The target was a DUF4926 domain-containing protein from Cyanobacteriota.

Target sequence: MKPELLDVIELLVDIPNFSLRKGEQGTIIEDYEDDIFEVEFANKKGEATAICSIHQDKFIVVWSSKTEQWLNTVLA

Starting minibinder sequence: DNRFIYTGIAYLILLKDIPKNKRKKIREAIFNLRKKGLRGKELREKFEKDLEILKKEGDLSEEEVKELKEKIDIVLEVLKLAQ

Predicted starting complex, target first:
């Protein structure tokens, strides 16, 4: 499944430079070339914690903006 | 959890009419303000000042700044739904 703008994603790996851990969720806010996406992560209060460019191999989509449905694809 | 969905909608509204090569600086400006905990009127005022700086530096046109200023209030209302 190809990630798209506004999808909610979940990290499959840690990203130490941005203090992000596997399992953290964020929103795709830009679709770049070469399967790279800009993602903004937030804490439980909705406060922005990190924004970074991430290759699609490092995350899964957990909510599809196209279908507006939560996905149960957790471990591919 | 609708937090992440509303965050995406807010950025879409703000940036959909801005060329992709200019979006990163705008996203970083608003992200940095939000990360500092700024909200509402304070966020709007500082964001608008940042937009004027970006215009002065040649990164945004006068028209792009006007459009972003027109959208910021609704963007902030959508971001409240992400809280």
């Amino acid at each position: 499944m190809k990630p798209e703008l506004l999808d909610v994603i979940e990290l499959l790996v840690d990203i130490p430079n941005f203090s992000l851990r596997k399992g953290e969720q964020g929103t795709i806010i830009e679709d770049y070339e070469d399967d790279i996406f800009e993602v903004e992560f937030a804490n439980k209060k909705g406060e922005a914690t990190a924004i970074c460019s991430i290759h699609q191999d490092k995350f899964i989509v957990v909510w599809s903006s196209k279908t507006e449905q939560w996905l149960n694809t957790v471990l591919a | 959890d609708n937090r992440f969905i509303y965050t995406g909608i807010a950025y879409l509204i703000l940036l959909k009419d801005i060329p992709k090569n200019k979006r990163k600086k705008i996203r970083e400006a608003i992200f940095n303000l939000r990360k500092k905990g700024l909200r509402g009127k304070e966020l709007r005022e500082k964001f608008e000042k940042d937009l004027e700086i970006l215009k002065k530096e040649g990164d945004l046109s006068e028209e792009e700044v006007k459009e972003l200023k027109e959208k910021i209030d609704i963007v902030l209302e959508v971001l409240k739904l992400a809280q």

All structures and binding outcomes below were computed, and none was measured experimentally.

## Round 1: Leu12→Tyr

Leu12, on the binder's first helix, rested against the target's Leu6. In the Leu12→Tyr variant, predicted binding was about as strong as in the starting design, which remained the working design. Tyrosine kept the Leu6 contact and also reached the target's Leu5. There seemed to be room for a larger side chain here, but little reward for filling it.

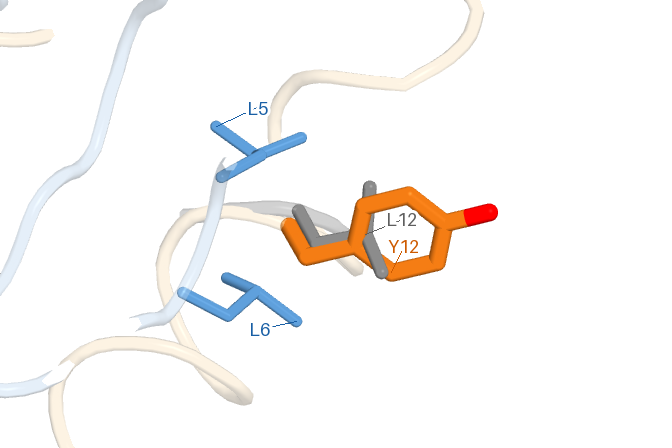
Leu12→Tyr, with the old side chain in gray, the new one in orange and the target's Leu5 and Leu6 in blue. Dashes in these pictures mark polar contacts in a single prediction; some don't hold up in repeat predictions, and the text doesn't count them.

## Round 2: Arg39→Gln

Arg39, in a binder loop, formed a salt bridge with the target's Glu47. Next to the working design, the Arg39→Gln variant was predicted to bind about equally well, and it was not kept. The neutral glutamine made no lasting contact with the target. The bridge was probably worth little, as is common for charge pairs between loops, where water competes for both partners.

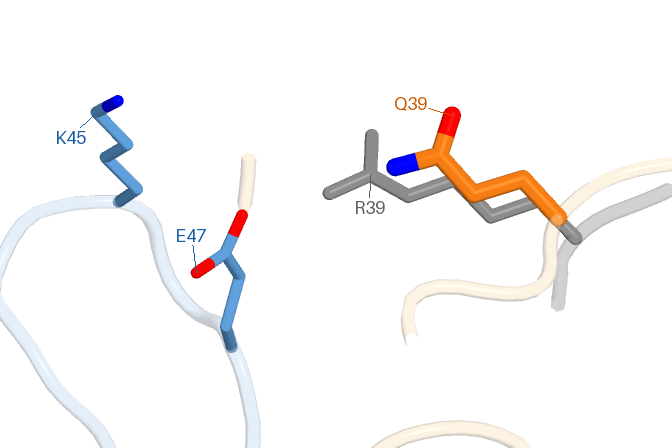
Arg39→Gln, shown with the target's Lys45 and Glu47.

## Round 3: Gly8→His

Gly8, in the binder's first helix, only grazed the target's Leu6 and Thr27. Swapping it for histidine weakened predicted affinity, so glycine stayed. The variant could not be placed reliably on the target, leaving its contacts unknown. Possibly the helix lay too close to the target's strands at this point to admit a bulky ring.

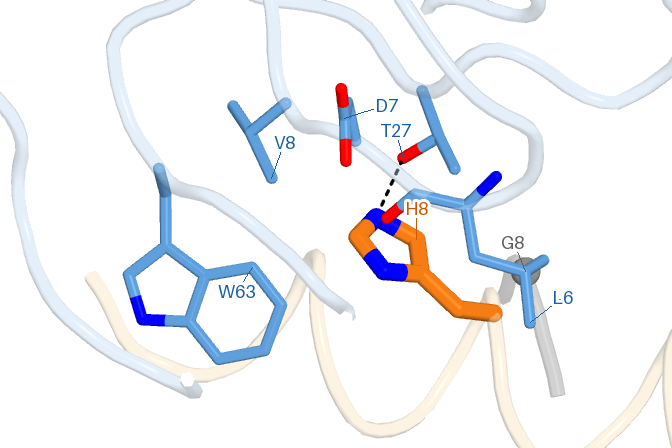
Gly8→His, shown with the target's Leu6, Asp7, Val8, Thr27 and Trp63.

## Round 4: Lys20→Glu + Phe31→Tyr

Both swaps fell on the binder's second helix. Lys20 hydrogen-bonded to the backbone of the target's Asp31, while Phe31 lay across the target's Glu40, Ala48, Thr49, Ala50 and Ile51. The computed consequence of the pair was that binding worsened, and neither swap was carried forward.

No dependable bound arrangement emerged. Glutamate may have been repelled by the target's acidic Glu30 and Asp31, or the tyrosine hydroxyl may have been costly to bury. The two effects could not be separated.

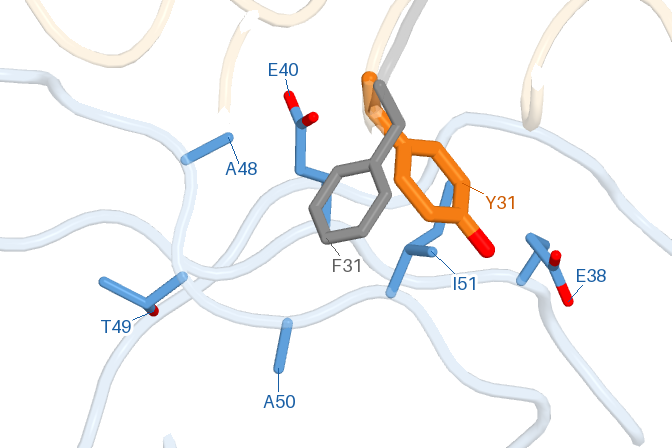
Phe31→Tyr, with the variant laid onto the earlier design's pose beside the target's Glu38, Glu40 and Ala48 through Ile51.

## Round 5: Thr7→Ile

Thr7, on the binder's first helix, made only glancing contact with the target's Thr27 and Glu40. According to the prediction, the Thr7→Ile variant bound better, and it became the working design. Isoleucine brushed the same residues and also the target's Ala42. Such light contacts did not fully explain the gain, though a larger, nonpolar side chain with the same branching may have covered this part of the strands without having to strip water from a hydroxyl.

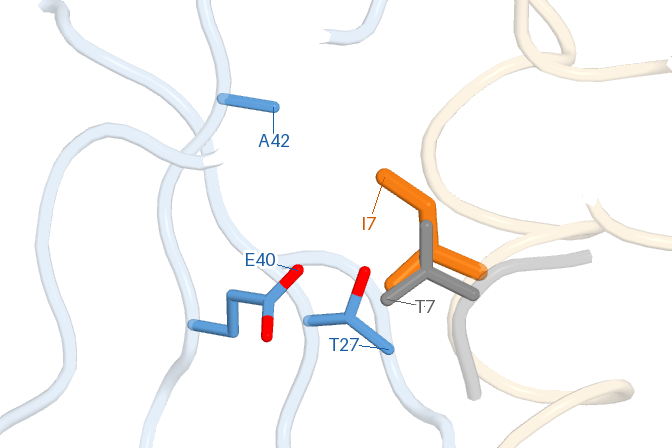
Thr7→Ile, shown with the target's Thr27, Glu40 and Ala42.

## Round 6: Arg34→Val

From the binder's second helix, Arg34 formed a salt bridge with the target's Glu40, hydrogen-bonded to its Gly46 backbone and leaned on its Ala48. In the Arg34→Val variant, modelled binding was far weaker than in the working design, so arginine was retained. The variant's placement was uncertain. Short and uncharged, valine could offer neither the bridge nor the side-chain hydrogen bond, which likely accounted for the loss.

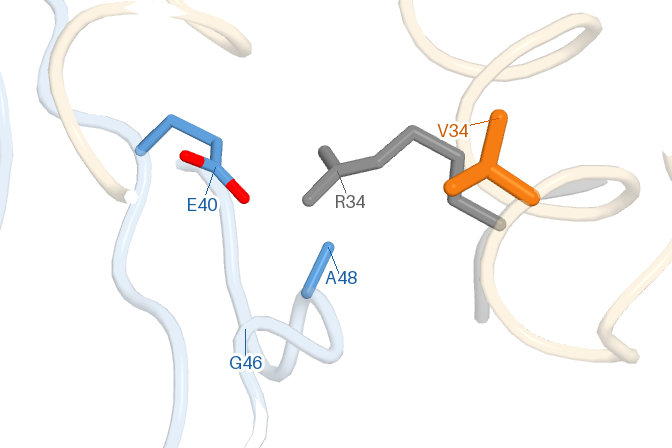
Arg34→Val, shown with the target's Glu40, Gly46 and Ala48.

## Round 7: Ile5→Trp

Ile5, on the binder's first helix, sat against the target's Trp63. Compared with the working design, the Ile5→Trp variant was predicted to bind worse and was set aside. The new ring still met Trp63, so the contacts alone gave no explanation. A broad, rigid indole may have fitted the space less well than compact isoleucine.

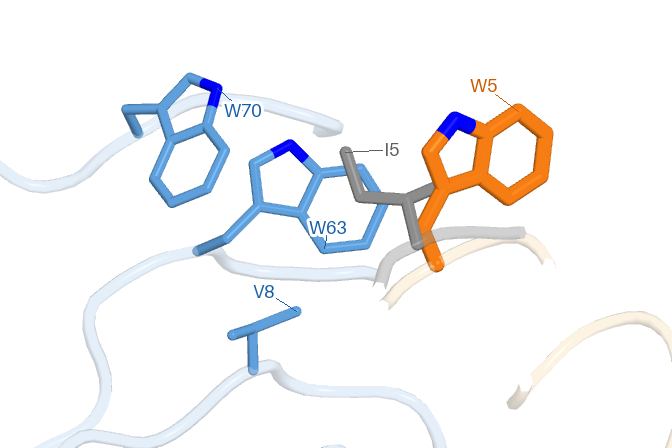
Ile5→Trp, shown with the target's Val8, Trp63 and Trp70.

## Round 8: Phe4→Met

Early in the binder's first helix, Phe4 nestled among the target's Val8, Gln25, Gly26 and Ala42, and its backbone hydrogen-bonded to the target's Thr27. The swap to methionine left predicted affinity about as it was, and phenylalanine stayed. Methionine preserved these interactions except the one with Gln25. This suggested that the patch accepted nonpolar bulk without requiring an aromatic ring.

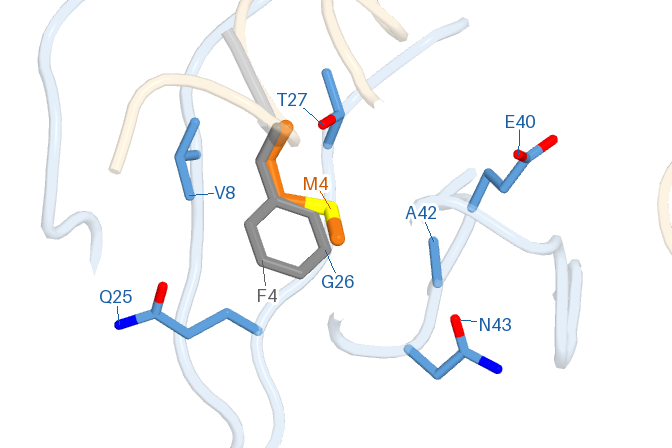
Phe4→Met, shown with target residues including Val8, Gln25, Gly26, Thr27 and Ala42.

## Round 9: Asp1→Tyr

Asp1, at the binder's N-terminus, scarcely reached the target's Trp70. With Asp1→Tyr, the computed result was that binding roughly held, and the working design did not change.

Tyrosine settled against the target's Trp63 and Glu68 and hydrogen-bonded to the latter. Elsewhere, binder Arg3 lost its hydrogen bond to the backbone of target Asn43, and binder Lys20 lost a salt bridge with target Glu30. The gains and losses may have cancelled.

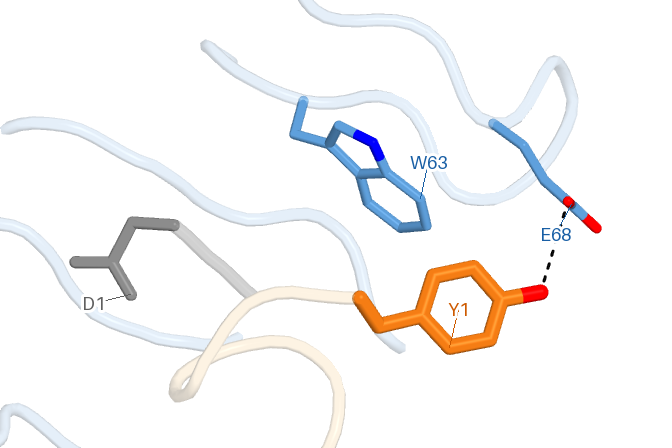
Asp1→Tyr, with the old binder laid onto the new pose beside the target's Trp63 and Glu68.

## Round 10: Phe4→Leu

The binder's Phe4 still occupied the patch formed by the target's Val8, Gln25, Gly26 and Ala42. The prediction had the Phe4→Leu variant binding better than the working design, and the swap was adopted.

Leucine kept the backbone hydrogen bond to the target's Thr27 and the packing with Val8, Gln25 and Gly26, though not with Ala42. No added contact explained the improvement. Being smaller than phenylalanine and less flexible than methionine, leucine perhaps seated the helix more comfortably.

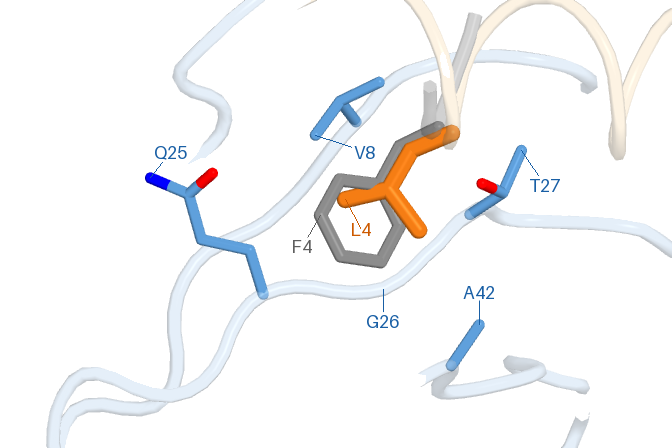
Phe4→Leu, shown with the target's Val8, Gln25, Gly26, Thr27 and Ala42.

## Round 11: Arg27→Ala + Glu28→Gln

On the binder's second helix, Arg27 lay against the target's Ile29 and Glu30, with a salt bridge to Glu30 and a hydrogen bond to the target's Tyr32. Its neighbour Glu28 had no persistent target contact. Next to the working design, the double variant was predicted to bind better, and both swaps were carried forward.

Ala27 only skimmed the target's Ile29 and Ile51, and Gln28 just reached Ile51, so the contacts did not account for the gain. Alanine may have steadied the helix or relieved crowding, and glutamine may have eased repulsion from an acidic target. Neither swap was tried alone.

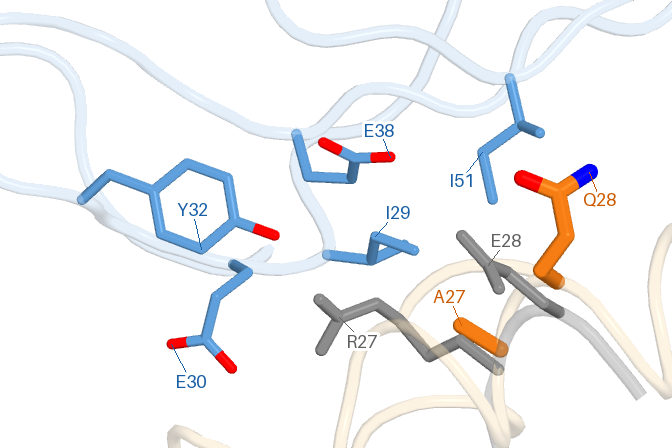
Arg27→Ala + Glu28→Gln, shown with the target's Ile29, Glu30, Tyr32, Glu38 and Ile51.

## Round 12: Ile5→Leu

The binder's Ile5, still against the target's Trp63, was exchanged for its isomer leucine. The swap sharply weakened predicted affinity and was dropped. Leucine also touched Trp63, and binder Lys24 gained a hydrogen bond to target Ser53, leaving the large loss unexplained by contacts. Together with the tryptophan result, this hinted that isoleucine's shape, branched close to the backbone, mattered beyond its hydrophobicity.

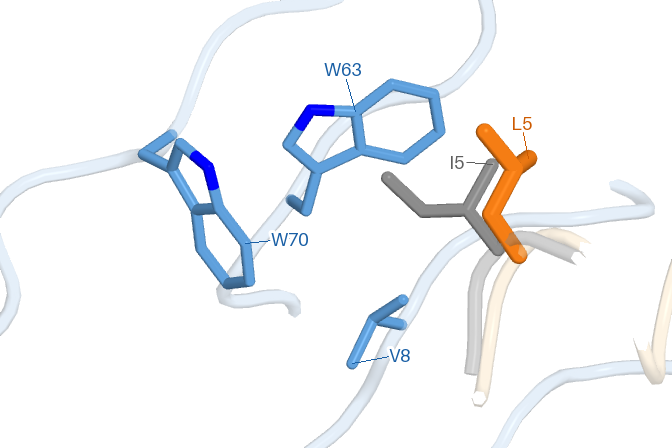
Ile5→Leu, shown with the target's Val8, Trp63 and Trp70.

## Round 13: Ile5→Met

Unbranched methionine next replaced the binder's Ile5 opposite the target's Trp63. The modelled consequence was that binding worsened, and isoleucine stayed. Methionine maintained the Trp63 contact, while binder Lys20 picked up a hydrogen bond to the backbone of target Asp31. Tryptophan, leucine and methionine had all reached Trp63 yet fallen short, consistent with a preference for isoleucine's particular fit.

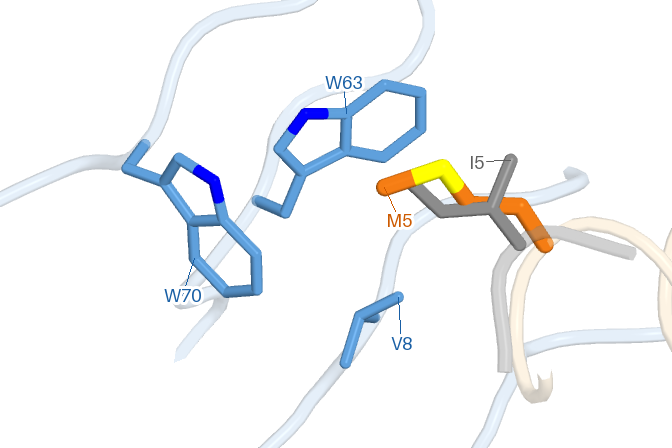
Ile5→Met, shown with the target's Val8, Trp63 and Trp70.

## Round 14: Arg3→Gln

Arg3, near the start of the binder's first helix, lay against Lys44 in a target loop. According to the prediction, the Arg3→Gln variant bound better, and it became the working design.

Glutamine hydrogen-bonded to the Lys44 backbone and touched the target's Gly46, while binder Leu4 gained packing against target Thr27. A shorter, neutral amide probably suited the loop because it could engage the backbone without placing a positive charge beside a lysine.

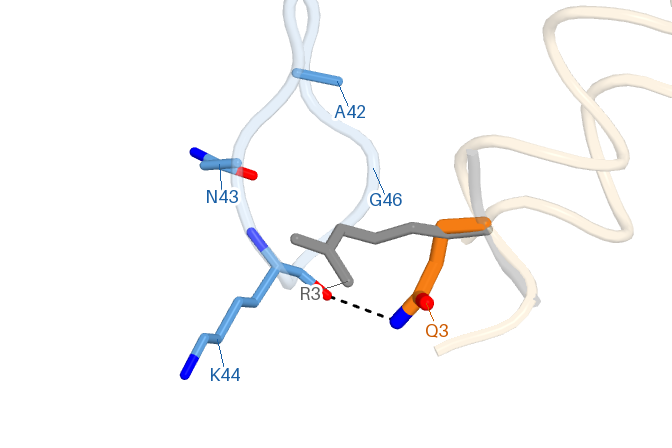
Arg3→Gln, shown with the target's Ala42, Asn43, Lys44 and Gly46.

## Round 15: Asp1→Gln + Ile7→Tyr

The binder's terminal Asp1 grazed the target's Trp70, and Ile7 on the first helix by now rested on the target's Thr27. In the double variant, computed binding was far weaker than in the working design, and both swaps were discarded.

Gln1 still only grazed Trp70. Tyr7 reached the target's Glu40 and Ala42 and hydrogen-bonded to its Gly46 backbone. Binder Gln3 lost its bond to target Lys44, and binder Leu4 lost packing with Thr27 and Ala42 while regaining a backbone hydrogen bond to Thr27. The large ring may have displaced its neighbours, although a contribution from Gln1 could not be excluded.

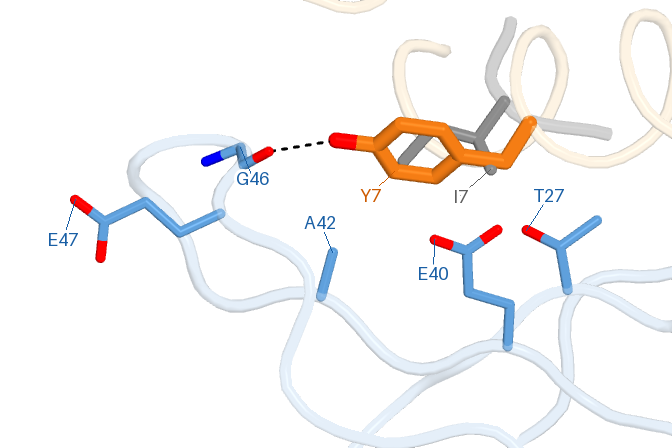
Ile7→Tyr, shown with the target's Thr27, Glu40, Ala42, Gly46 and Glu47.

## Round 16: Leu4→Asn + Arg34→Val

Binder Leu4 covered the target's Val8, Gln25, Gly26, Thr27 and Ala42, while binder Arg34 paired with the target's Glu40 and leaned on its Ala48. Next to the working design, the double variant was predicted to bind far worse and was not kept. It gave no trustworthy pose. Arg34→Val had already been very damaging alone in an earlier design and may have sufficed here. Polar asparagine might also have been a poor match for Val8 and Ala42, but its share was unknown.

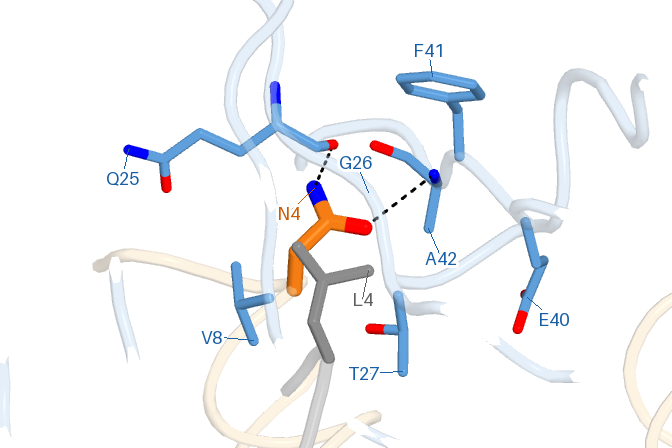
Leu4→Asn, shown with target residues including Val8, Gln25, Gly26, Thr27 and Ala42.

## Round 17: Phe31→Asn

Phe31, on the binder's second helix, spanned the target's Glu40 and the stretch from Ala48 to Ile51. Swapping it for asparagine greatly weakened predicted affinity, so phenylalanine was retained. The variant's position on the target was too uncertain to assign contacts. A small polar amide presumably could not replace the ring's broad nonpolar face.

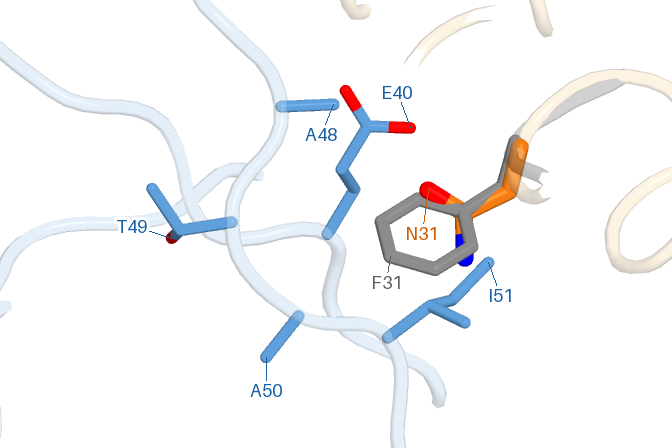
Phe31→Asn, with the variant laid onto the earlier design's pose beside the target's Glu40 and Ala48 through Ile51.

## The resulting design

The best design overall came from round 14 and carried Arg3→Gln + Phe4→Leu + Thr7→Ile + Arg27→Ala + Glu28→Gln. It was predicted to bind far better than the starting design, with a confidently modelled interface.

Final sequence: DNQLIYIGIAYLILLKDIPKNKRKKIAQAIFNLRKKGLRGKELREKFEKDLEILKKEGDLSEEEVKELKEKIDIVLEVLKLAQ

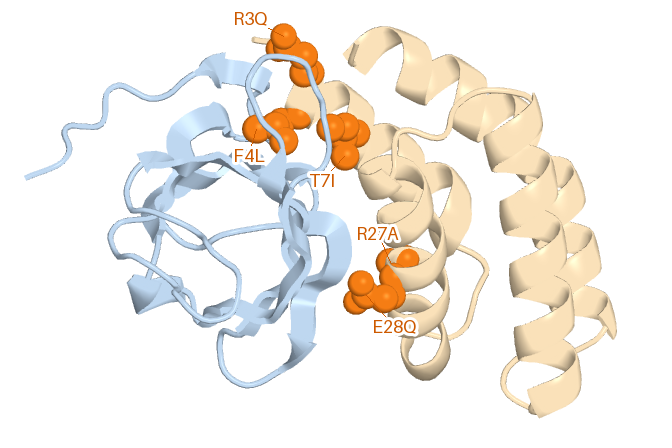
The whole final complex, with the target in pale blue, the binder in pale orange and the side chains that differ from the start as orange spheres.

## What the target asked of a binder

On the binder's first helix, the predictions favored compact side chains: neutral glutamine at position 3 for the target's Lys44 loop, leucine at 4 for the patch around its Val8 and Gly26, isoleucine at 5 for its Trp63 and isoleucine at 7 for its Thr27. Glycine was preferred to histidine at 8.

On the second helix, they favored phenylalanine at 31 over the target's Ala48 to Ile51, and long, positively charged arginine at 34 for its Glu40. Alanine at 27 and glutamine at 28 were favored as a pair. In the final model, binder Lys20 and Arg23 also formed salt bridges with target Glu30, binder Tyr11 hydrogen-bonded to target Glu40, and binder Lys35 bonded to the backbone of target Thr49, though none of these positions was varied alone.

The predictions argued against replacing the binder's Ile5, even conservatively, and against shrinking Phe31 or Arg34. Tyrosine at 7 or 31, glutamate at 20 and asparagine at 4 were suspect, but appeared only in paired swaps. Single swaps at 1, 12 and 39 made little difference. Overall, predicted binding seemed to depend more on side-chain fit at the central positions than on extra contacts at the edges.